# Shaping a nanobody against ParE

The target is the plasmid stabilization system protein ParE from Flavobacterium: MRKLVLTTLARENLKDVFEFIEAEFGVNSRVKFANKVSKSLNLIVKNPELFPKSELNIRIHKCVITKQSTLYYTYTIKEIKVLSVFDTRQNPSKIKKFI

The starting binder is a 126-residue nanobody: QVQLVESGGGLVQAGGSLRLSCAVSGRTSSDDGYGWFRQAPGKEREFVATISSFAGIILYADSVKGRFTISRDTAKNMVFLQMNSLKIEDTALYYCAVSRVEFELSMNSASDFDYWGQGTQVTVSS

Here is the predicted structure of the unmutated complex.
Amino acid sequence: MRKLVLTTLARENLKDVFEFIEAEFGVNSRVKFANKVSKSLNLIVKNPELFPKSELNIRIHKCVITKQSTLYYTYTIKEIKVLSVFDTRQNPSKIKKFI
Amino acid sequence: QVQLVESGGGLVQAGGSLRLSCAVSGRTSSDDGYGWFRQAPGKEREFVATISSFAGIILYADSVKGRFTISRDTAKNMVFLQMNSLKIEDTALYYCAVSRVEFELSMNSASDFDYWGQGTQVTVSS
């Protein structure tokens, strides 16, 4: 089983998305989103090639969590590193900044 | 300093259930990760489950997925492991651990967890 690491940026991205979802749609929606993130991470650990590579960087994969949220990661033989998480429902200016 | 005390281990028949508890005391952070690991005699310590404190993001080892549930009570500063459909292969010393992360959060590597409890024994019999 590869080591799964969340970078500081990825953790901050997730905190921001969770706070936004809870504030706008309530705790039940935040819990559902957390479950989807957890499911996606378990799939990536099991097979990091499952999700397609990013157009911007061939070494970075992207995992669509929901229609609005995408998680970006890279991996080696020993490690999976979650680089960032982006959600289009947040500030539009953040859409241009990831990785 | 963070201190961890596990409880709830014991002897149980295969197919049965146990709930492990981990009392966490000392300084904690919203960035910490909490985990359960186990060690069977003659084997290396292995990952069972982790939960992040900031969002409740959870990872399970394949061998326990669907049977075990990690959870946390932030008000009581407790971490739990509900173990259902127990198998003889689940027999081990179970440890609670904390990853105190300043930069990155490791979710499943024992070497990246800084603080450990003394463990609670789970024995599954036929």

The site combines ParE's N-terminal stretch, including a strand from Lys3 to Leu6, with a helical face bearing Arg11, Leu14, Lys15, Phe18, Val37, Ser38, Asn42 and Val45. The nanobody's CDR3 runs along the strand, backbone to backbone, while CDR2 covers the helices. Numbering is sequential along each chain and follows no antibody scheme.

Both the structures and the effects of mutations on binding are computed, not measured. Each round mutates the parent, the best design so far.

## Round 1: S106Q

Ser106 in CDR3 only grazes ParE's Lys3, Leu4 and Val5. Relative to the parent, S106Q is predicted to bind far worse. No reliable pose emerges, but the position lies between binder residues that pair with the target strand, so a longer side chain may disturb that pairing.

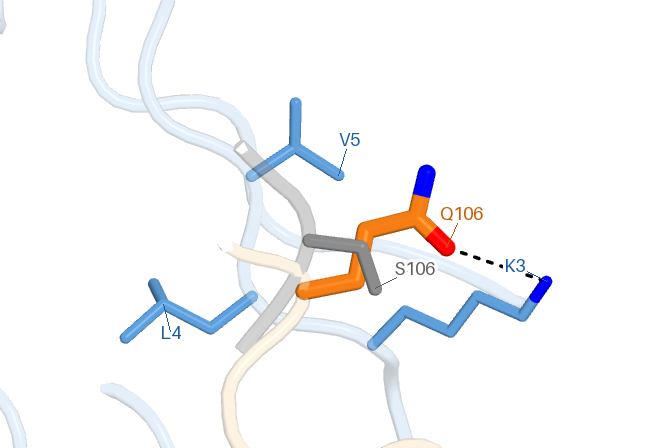
S106Q beside ParE's Lys3, Leu4 and Val5, with the old side chain gray, the new one orange and target residues blue. Throughout, dashed lines are the polar contacts of just the one model drawn; the text follows the consensus of the predictions, so the two can differ.

## Round 2: A55L

Ala55 in CDR2 rests on ParE's Phe18. Against the parent, A55L comes out weaker in predicted binding. The leucine also reaches ParE's Leu14 and Lys15, but the binder's Ile57 loses the target's Phe18 and some CDR3 contacts disappear. The added bulk probably shifts how the loops sit.

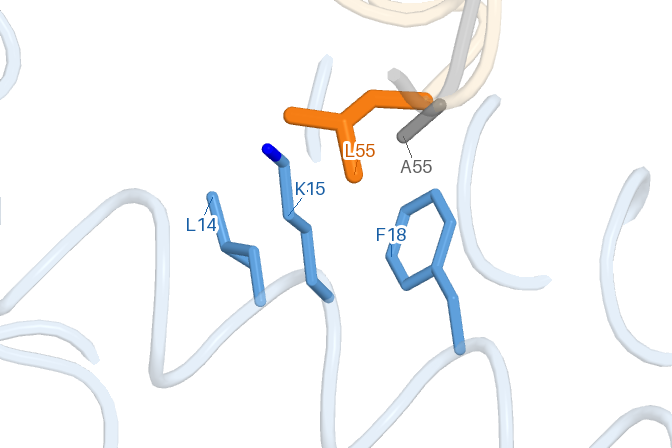
A55L beside ParE's Leu14, Lys15 and Phe18.

## Round 3: I58L, N108Y and S109D

The backbone of Ile58 in CDR2 hydrogen-bonds to ParE's Ser38 and Asn42. In CDR3, Asn108 bonds to the target backbone at Arg2 and Leu4, and Ser109 lies against ParE's Lys3. With these mutations, the modelled complex weakens greatly and has no dependable pose. Tyrosine may be too large for position 108, though the three effects cannot be separated.

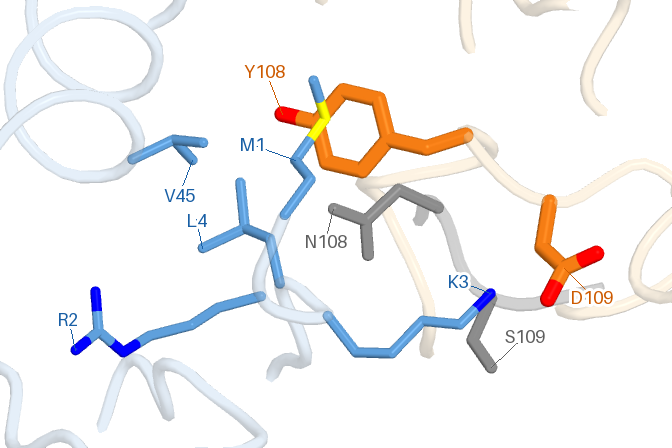
N108Y and S109D near ParE's Met1 to Leu4 and Val45.

## Round 4: L59N and L105S

Leu59 in CDR2 contacts ParE's Leu4 and Asn42. Leu105 in CDR3 pairs with the backbone of ParE's Leu6 and leans on that residue and Arg11. Together, L59N and L105S are a large predicted loss for binding, leaving the pose uncertain. Losing nonpolar packing at either position could be responsible, and the starting design remains the parent.

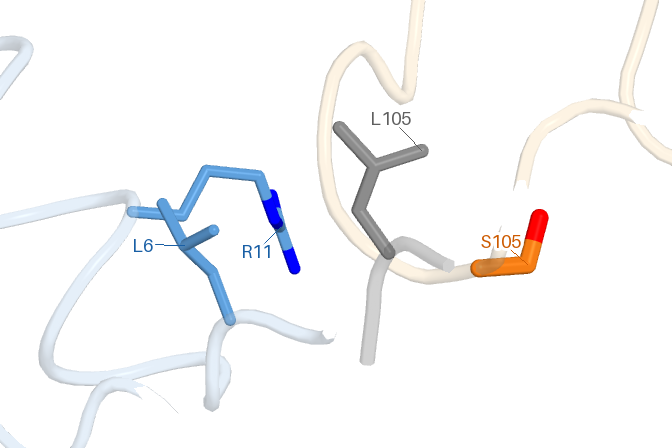
L105S beside ParE's Leu6 and Arg11.

## Round 5: F54L, I58T and S111A

Phe54 in CDR2 spans ParE's Leu6, Arg11, Leu14 and Lys15, and Ile58 bonds through its backbone to the target's Ser38 and Asn42. Ser111 in CDR3 makes no lasting contact. Predicted binding under these mutations is improved, and all three carry forward.

Leu54 keeps only ParE's Arg11, Thr58 retains the bond to ParE's Ser38, and Ala111 stays unengaged. The binder's Asp31 also loses its salt bridges to the target's Arg11 and Lys15. These sparser contacts do not explain the gain, and no single mutation can be credited.

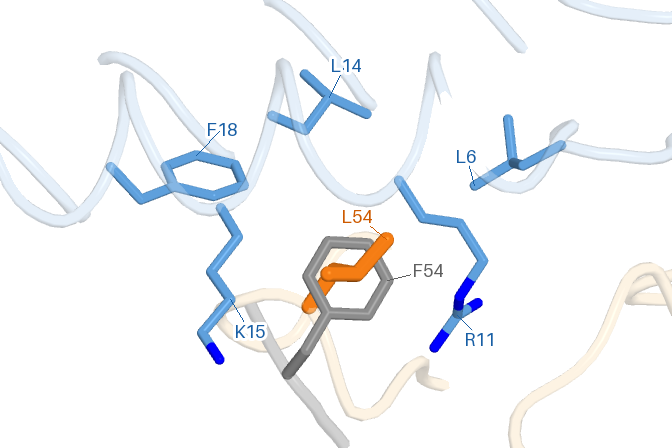
F54L among ParE's Leu6, Arg11, Leu14, Lys15 and Phe18.

## Round 6: S52L

Ser52 in CDR2 has no persistent contact with the target. The computed verdict on S52L is stabilizing for binding, and it joins the parent. Leu52 merely brushes ParE's Leu6, but the neighbouring binder residue Leu54 now reaches the target's Lys15 and Phe18. The benefit may be indirect, with leucine supporting a loop shape that fits the helix better.

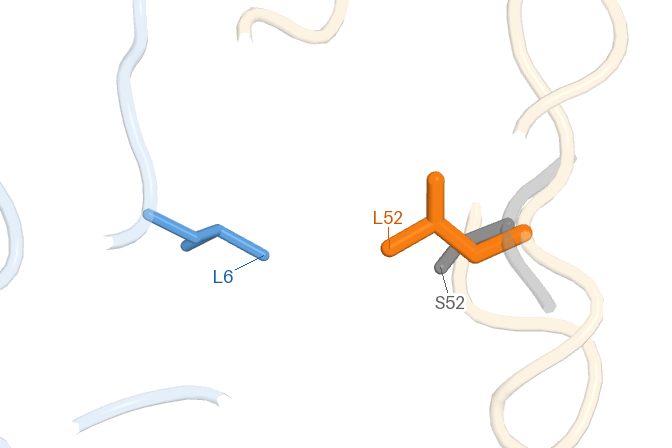
S52L beside ParE's Leu6.

## Round 7: L59Y

The binder's Leu59 now sits among ParE's Met1, Leu4, Asn42 and Val45. Relative to the parent, L59Y is expected to bind far worse. Tyrosine keeps these partners except Met1, and the binder's Lys65 comes close to the like-charged Lys46 of ParE. The larger, polar-tipped ring probably fits this mostly nonpolar patch poorly.

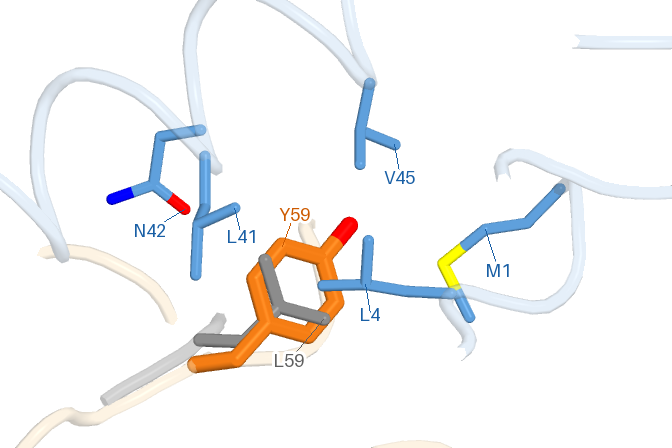
L59Y among ParE's Met1, Leu4, Leu41, Asn42 and Val45.

## Round 8: S109Y

The binder's Ser109 lies against ParE's Lys3. S109Y and the parent are about equivalent in predicted binding, so the parent stays. Tyrosine touches the same lysine, and the binder's Val101 picks up the target's Arg11. There seems to be room here, but little reward for bulk alone.

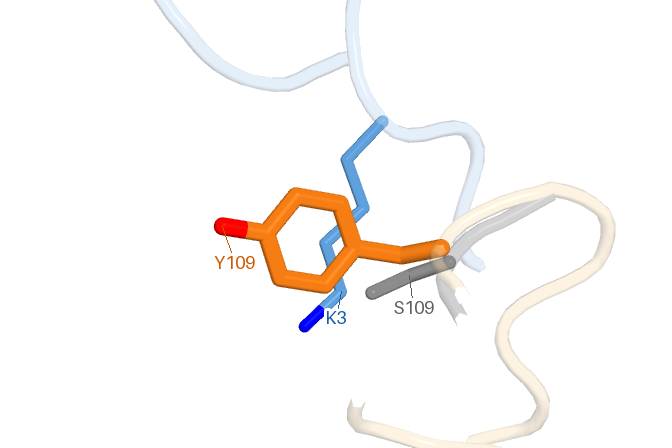
S109Y beside ParE's Lys3.

## Round 9: L105R and S109D

The binder's Leu105 pairs with the target backbone at Leu6 and rests on ParE's Arg11, while Ser109 touches ParE's Lys3. Owing to L105R and S109D, the modelled complex strengthens, and both are kept.

Asp109 forms a salt bridge with ParE's Lys3, taking over from the binder's Asp112. Arg105 only skims the target and loses the backbone pairing, while the binder's Glu104 gains a hydrogen bond to the backbone of ParE's Thr8. The new charge pair is a plausible cause, but neither mutation is tested alone.

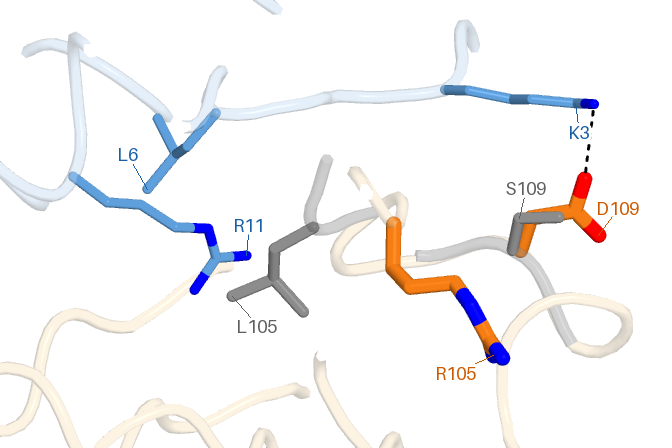
L105R and S109D with ParE's Lys3, Leu6 and Arg11.

## Round 10: L59E

The binder's Leu59 still contacts ParE's Met1, Leu4, Asn42 and Val45. L59E is a large loss for computed binding, and no trustworthy pose results. A carboxylate would probably have to shed water here, with no charged side chain among those partners to compensate.

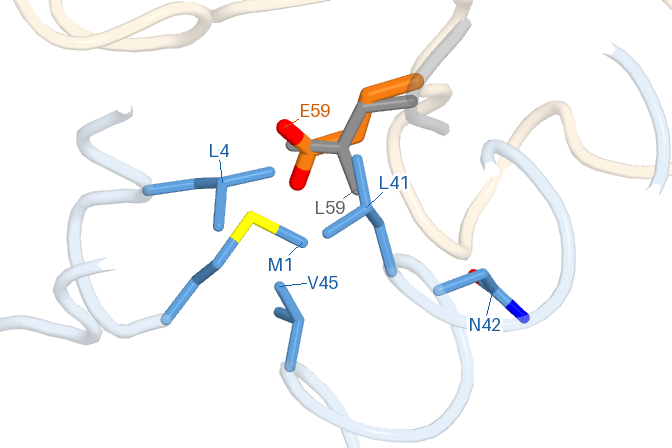
L59E with ParE's Met1, Leu4, Leu41, Asn42 and Val45.

## Round 11: L54N, I57V and N108D

In CDR2, Leu54 covers ParE's Arg11, Leu14, Lys15 and Phe18, and Ile57 meets ParE's Phe18 and Val37. Asn108 bonds to the target backbone at Arg2 and Leu4. Predicted binding under these mutations is severely impaired.

Asn54 scarcely reaches ParE's Lys15, Val57 keeps the isoleucine's partners, and Asp108 loses the bond to ParE's Arg2. Poorer helix coverage and a looser hold on the N-terminus may both contribute.

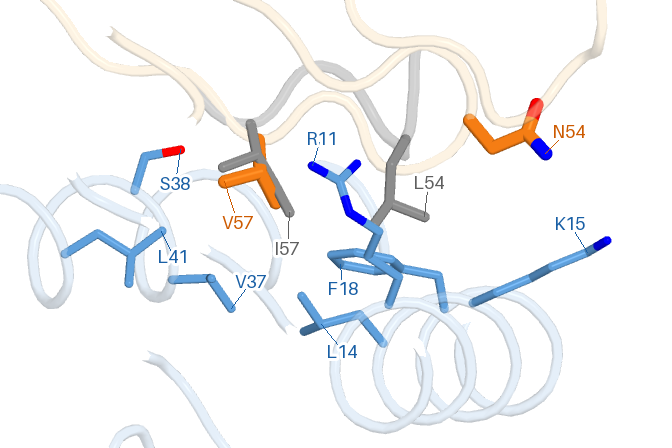
I57V and L54N with target residues including Arg11, Leu14, Lys15, Phe18 and Val37.

## Round 12: L59A, S106F and D109N

The binder's Leu59 occupies the patch around ParE's Leu4 and Val45, Ser106 skirts the target strand, and Asp109 pairs with ParE's Lys3. The computed verdict is strongly destabilizing for binding, with no convincing pose. Alanine could leave a cavity, phenylalanine could crowd the strand, and asparagine cannot make the salt bridge, but their shares are unknown.

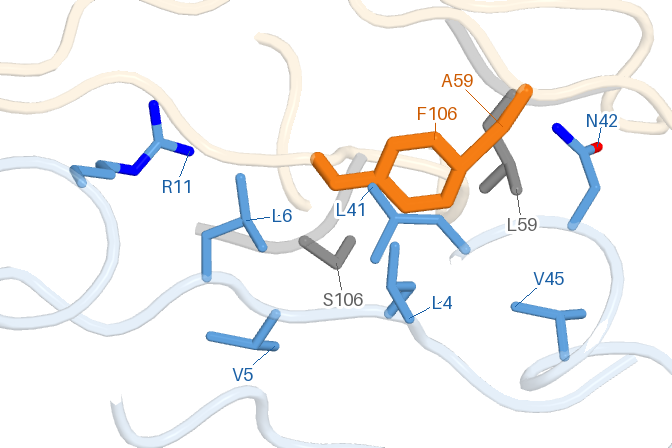
S106F and L59A, laid onto the parent's pose, with target residues including Leu4, Val5, Leu6, Asn42 and Val45.

## Round 13: N108M

The binder's Asn108 hydrogen-bonds to the target backbone at Arg2 and Leu4 and touches ParE's Lys3. Relative to the parent, N108M is predicted to bind worse. Methionine lies against ParE's Met1, Lys3, Leu4 and Val45, but the hydrogen bonds vanish, as does the backbone pairing of the binder's Met107 with the target's Leu4. Broader packing apparently cannot replace the fit of a compact amide.

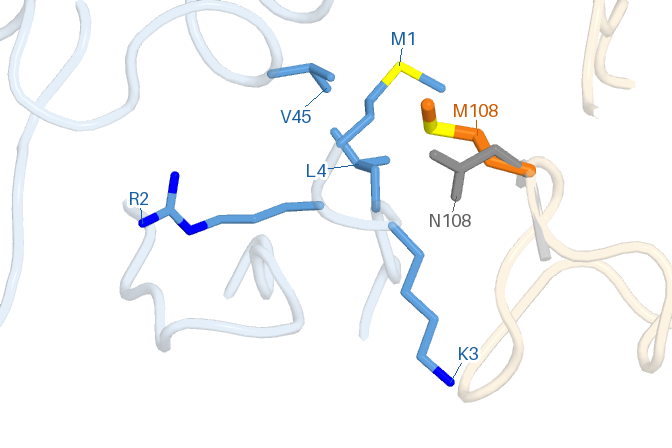
N108M beside ParE's Met1 to Leu4 and Val45.

## Round 14: G56Y, E104N and N108Y

Gly56 in CDR2 just brushes ParE's Ser38. In CDR3, Glu104 contacts ParE's Thr7 and the backbone of Thr8, and Asn108 holds the target's N-terminal backbone. Against the parent, this variant is far weaker in predicted binding.

Tyr56 reaches ParE's Phe18 and Arg30, and Asn104 moves to ParE's Val5. Tyr108 keeps hydrogen bonds to the target backbone and spreads onto ParE's Met1 and Val45. However, the binder's Phe47, Leu54 and Ala55 all lose contacts, suggesting that the new rings displace existing packing.

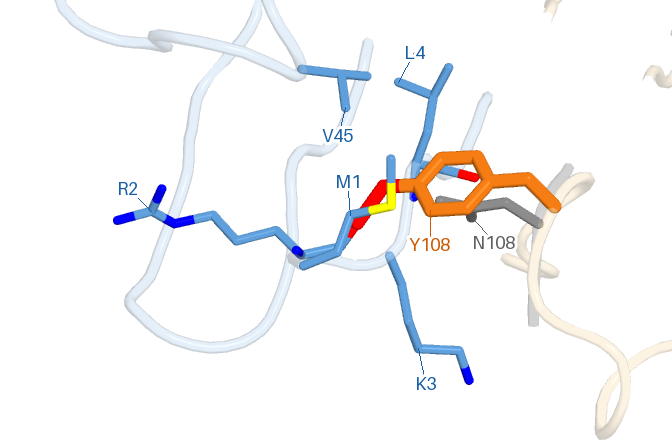
N108Y beside ParE's Met1 to Leu4 and Val45.

## Round 15: I57Y and S106P

The binder's Ile57 rests on ParE's Phe18 and Val37, and Ser106 lightly touches the target strand. With I57Y and S106P, the modelled complex weakens sharply and cannot be placed with confidence. Tyrosine may crowd the helices, or proline may distort the backbone that pairs with the strand.

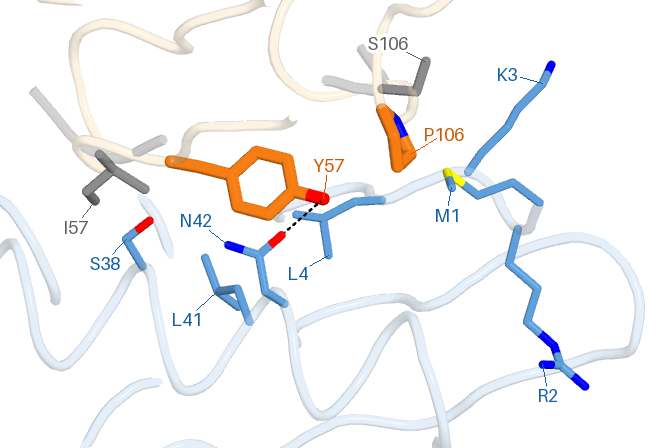
I57Y and S106P with ParE's Met1 to Leu4, Ser38, Leu41 and Asn42.

## Round 16: L52E and L59K

The binder's Leu52 grazes ParE's Leu6 and Arg11, while Leu59 fills the patch around the target's Leu4 and Val45. L52E with L59K is a large predicted loss for binding, with no reliable pose. Charge probably suits the nonpolar patch poorly, as in round 10, though losing Leu52 may also matter.

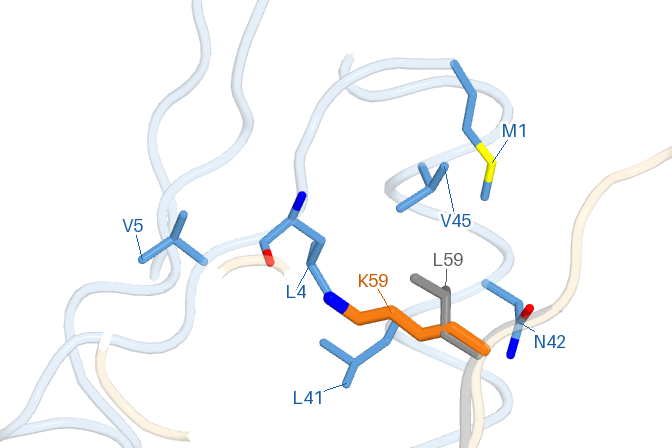
L59K, laid onto the parent's pose, with target residues including Met1, Leu4, Asn42 and Val45.

## Round 17: I57P

The binder's Ile57 bridges ParE's Phe18 and Val37. Predicted binding under I57P is impaired. Proline contacts ParE's Leu14, Val37, Ser38 and Leu41 but leaves Phe18, and the binder's Leu54 loses the target's Arg11, Leu14 and Lys15. The constrained backbone probably reshapes CDR2 at that leucine's expense.

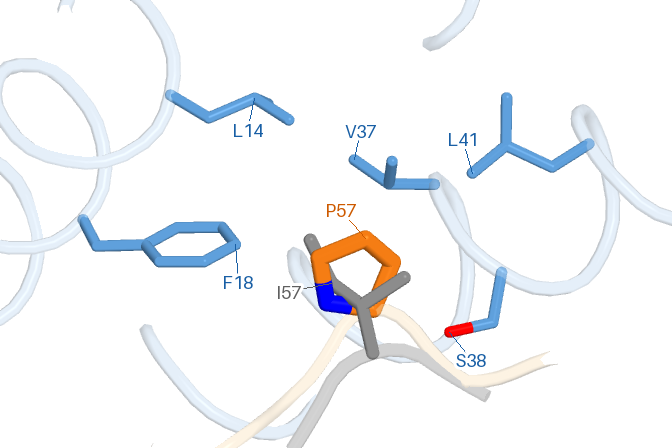
I57P among ParE's Leu14, Phe18, Val37, Ser38 and Leu41.

## What ParE wants from a binder

The best design comes from round 9, carries S52L, F54L, I58T, L105R, S109D and S111A, and is predicted to bind far better than the start, with a confidently modelled interface.

Its sequence is: QVQLVESGGGLVQAGGSLRLSCAVSGRTSSDDGYGWFRQAPGKEREFVATILSLAGITLYADSVKGRFTISRDTAKNMVFLQMNSLKIEDTALYYCAVSRVEFERSMNDAADFDYWGQGTQVTVSS

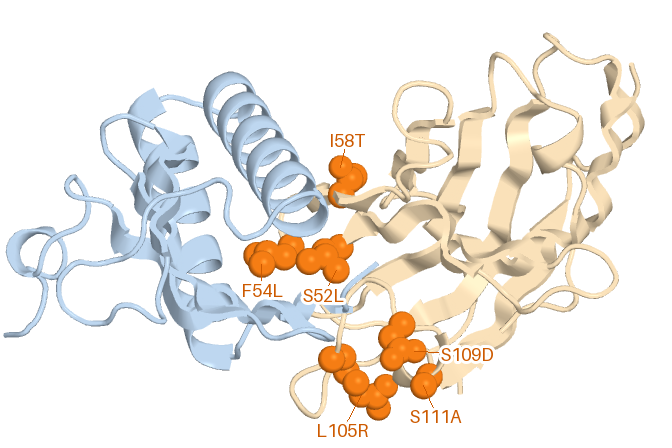
The final complex, with ParE pale blue, the nanobody pale orange and side chains that differ from the start as orange spheres.

On the helical face, the predictions favor moderately sized aliphatic side chains in CDR2. Leu54 and Ile57, with a small Ala55 between them, cover the surface around ParE's Phe18, perhaps supported by the binder's Leu52. Thr58 adds hydrogen bonds to the target's Ser38 and Asn42. Leucine is strongly favored at binder position 59, against ParE's Met1, Leu4 and Val45: every variant replacing it fares far worse, although only tyrosine and glutamate are tested alone.

Along the strand, the predictions favor polar complementarity in CDR3: Met107 pairing through its backbone, Glu104 and Asn108 bonding to the target backbone, and a small serine at 106. Aspartate at 109, facing ParE's Lys3, is favored in company with arginine at binder position 105.

They argue against charge or an aromatic ring at binder position 59, extra bulk at 55, 106 or 108, and proline at 57. A side chain that touches more of ParE can still lower predicted binding when its neighbours lose their hold.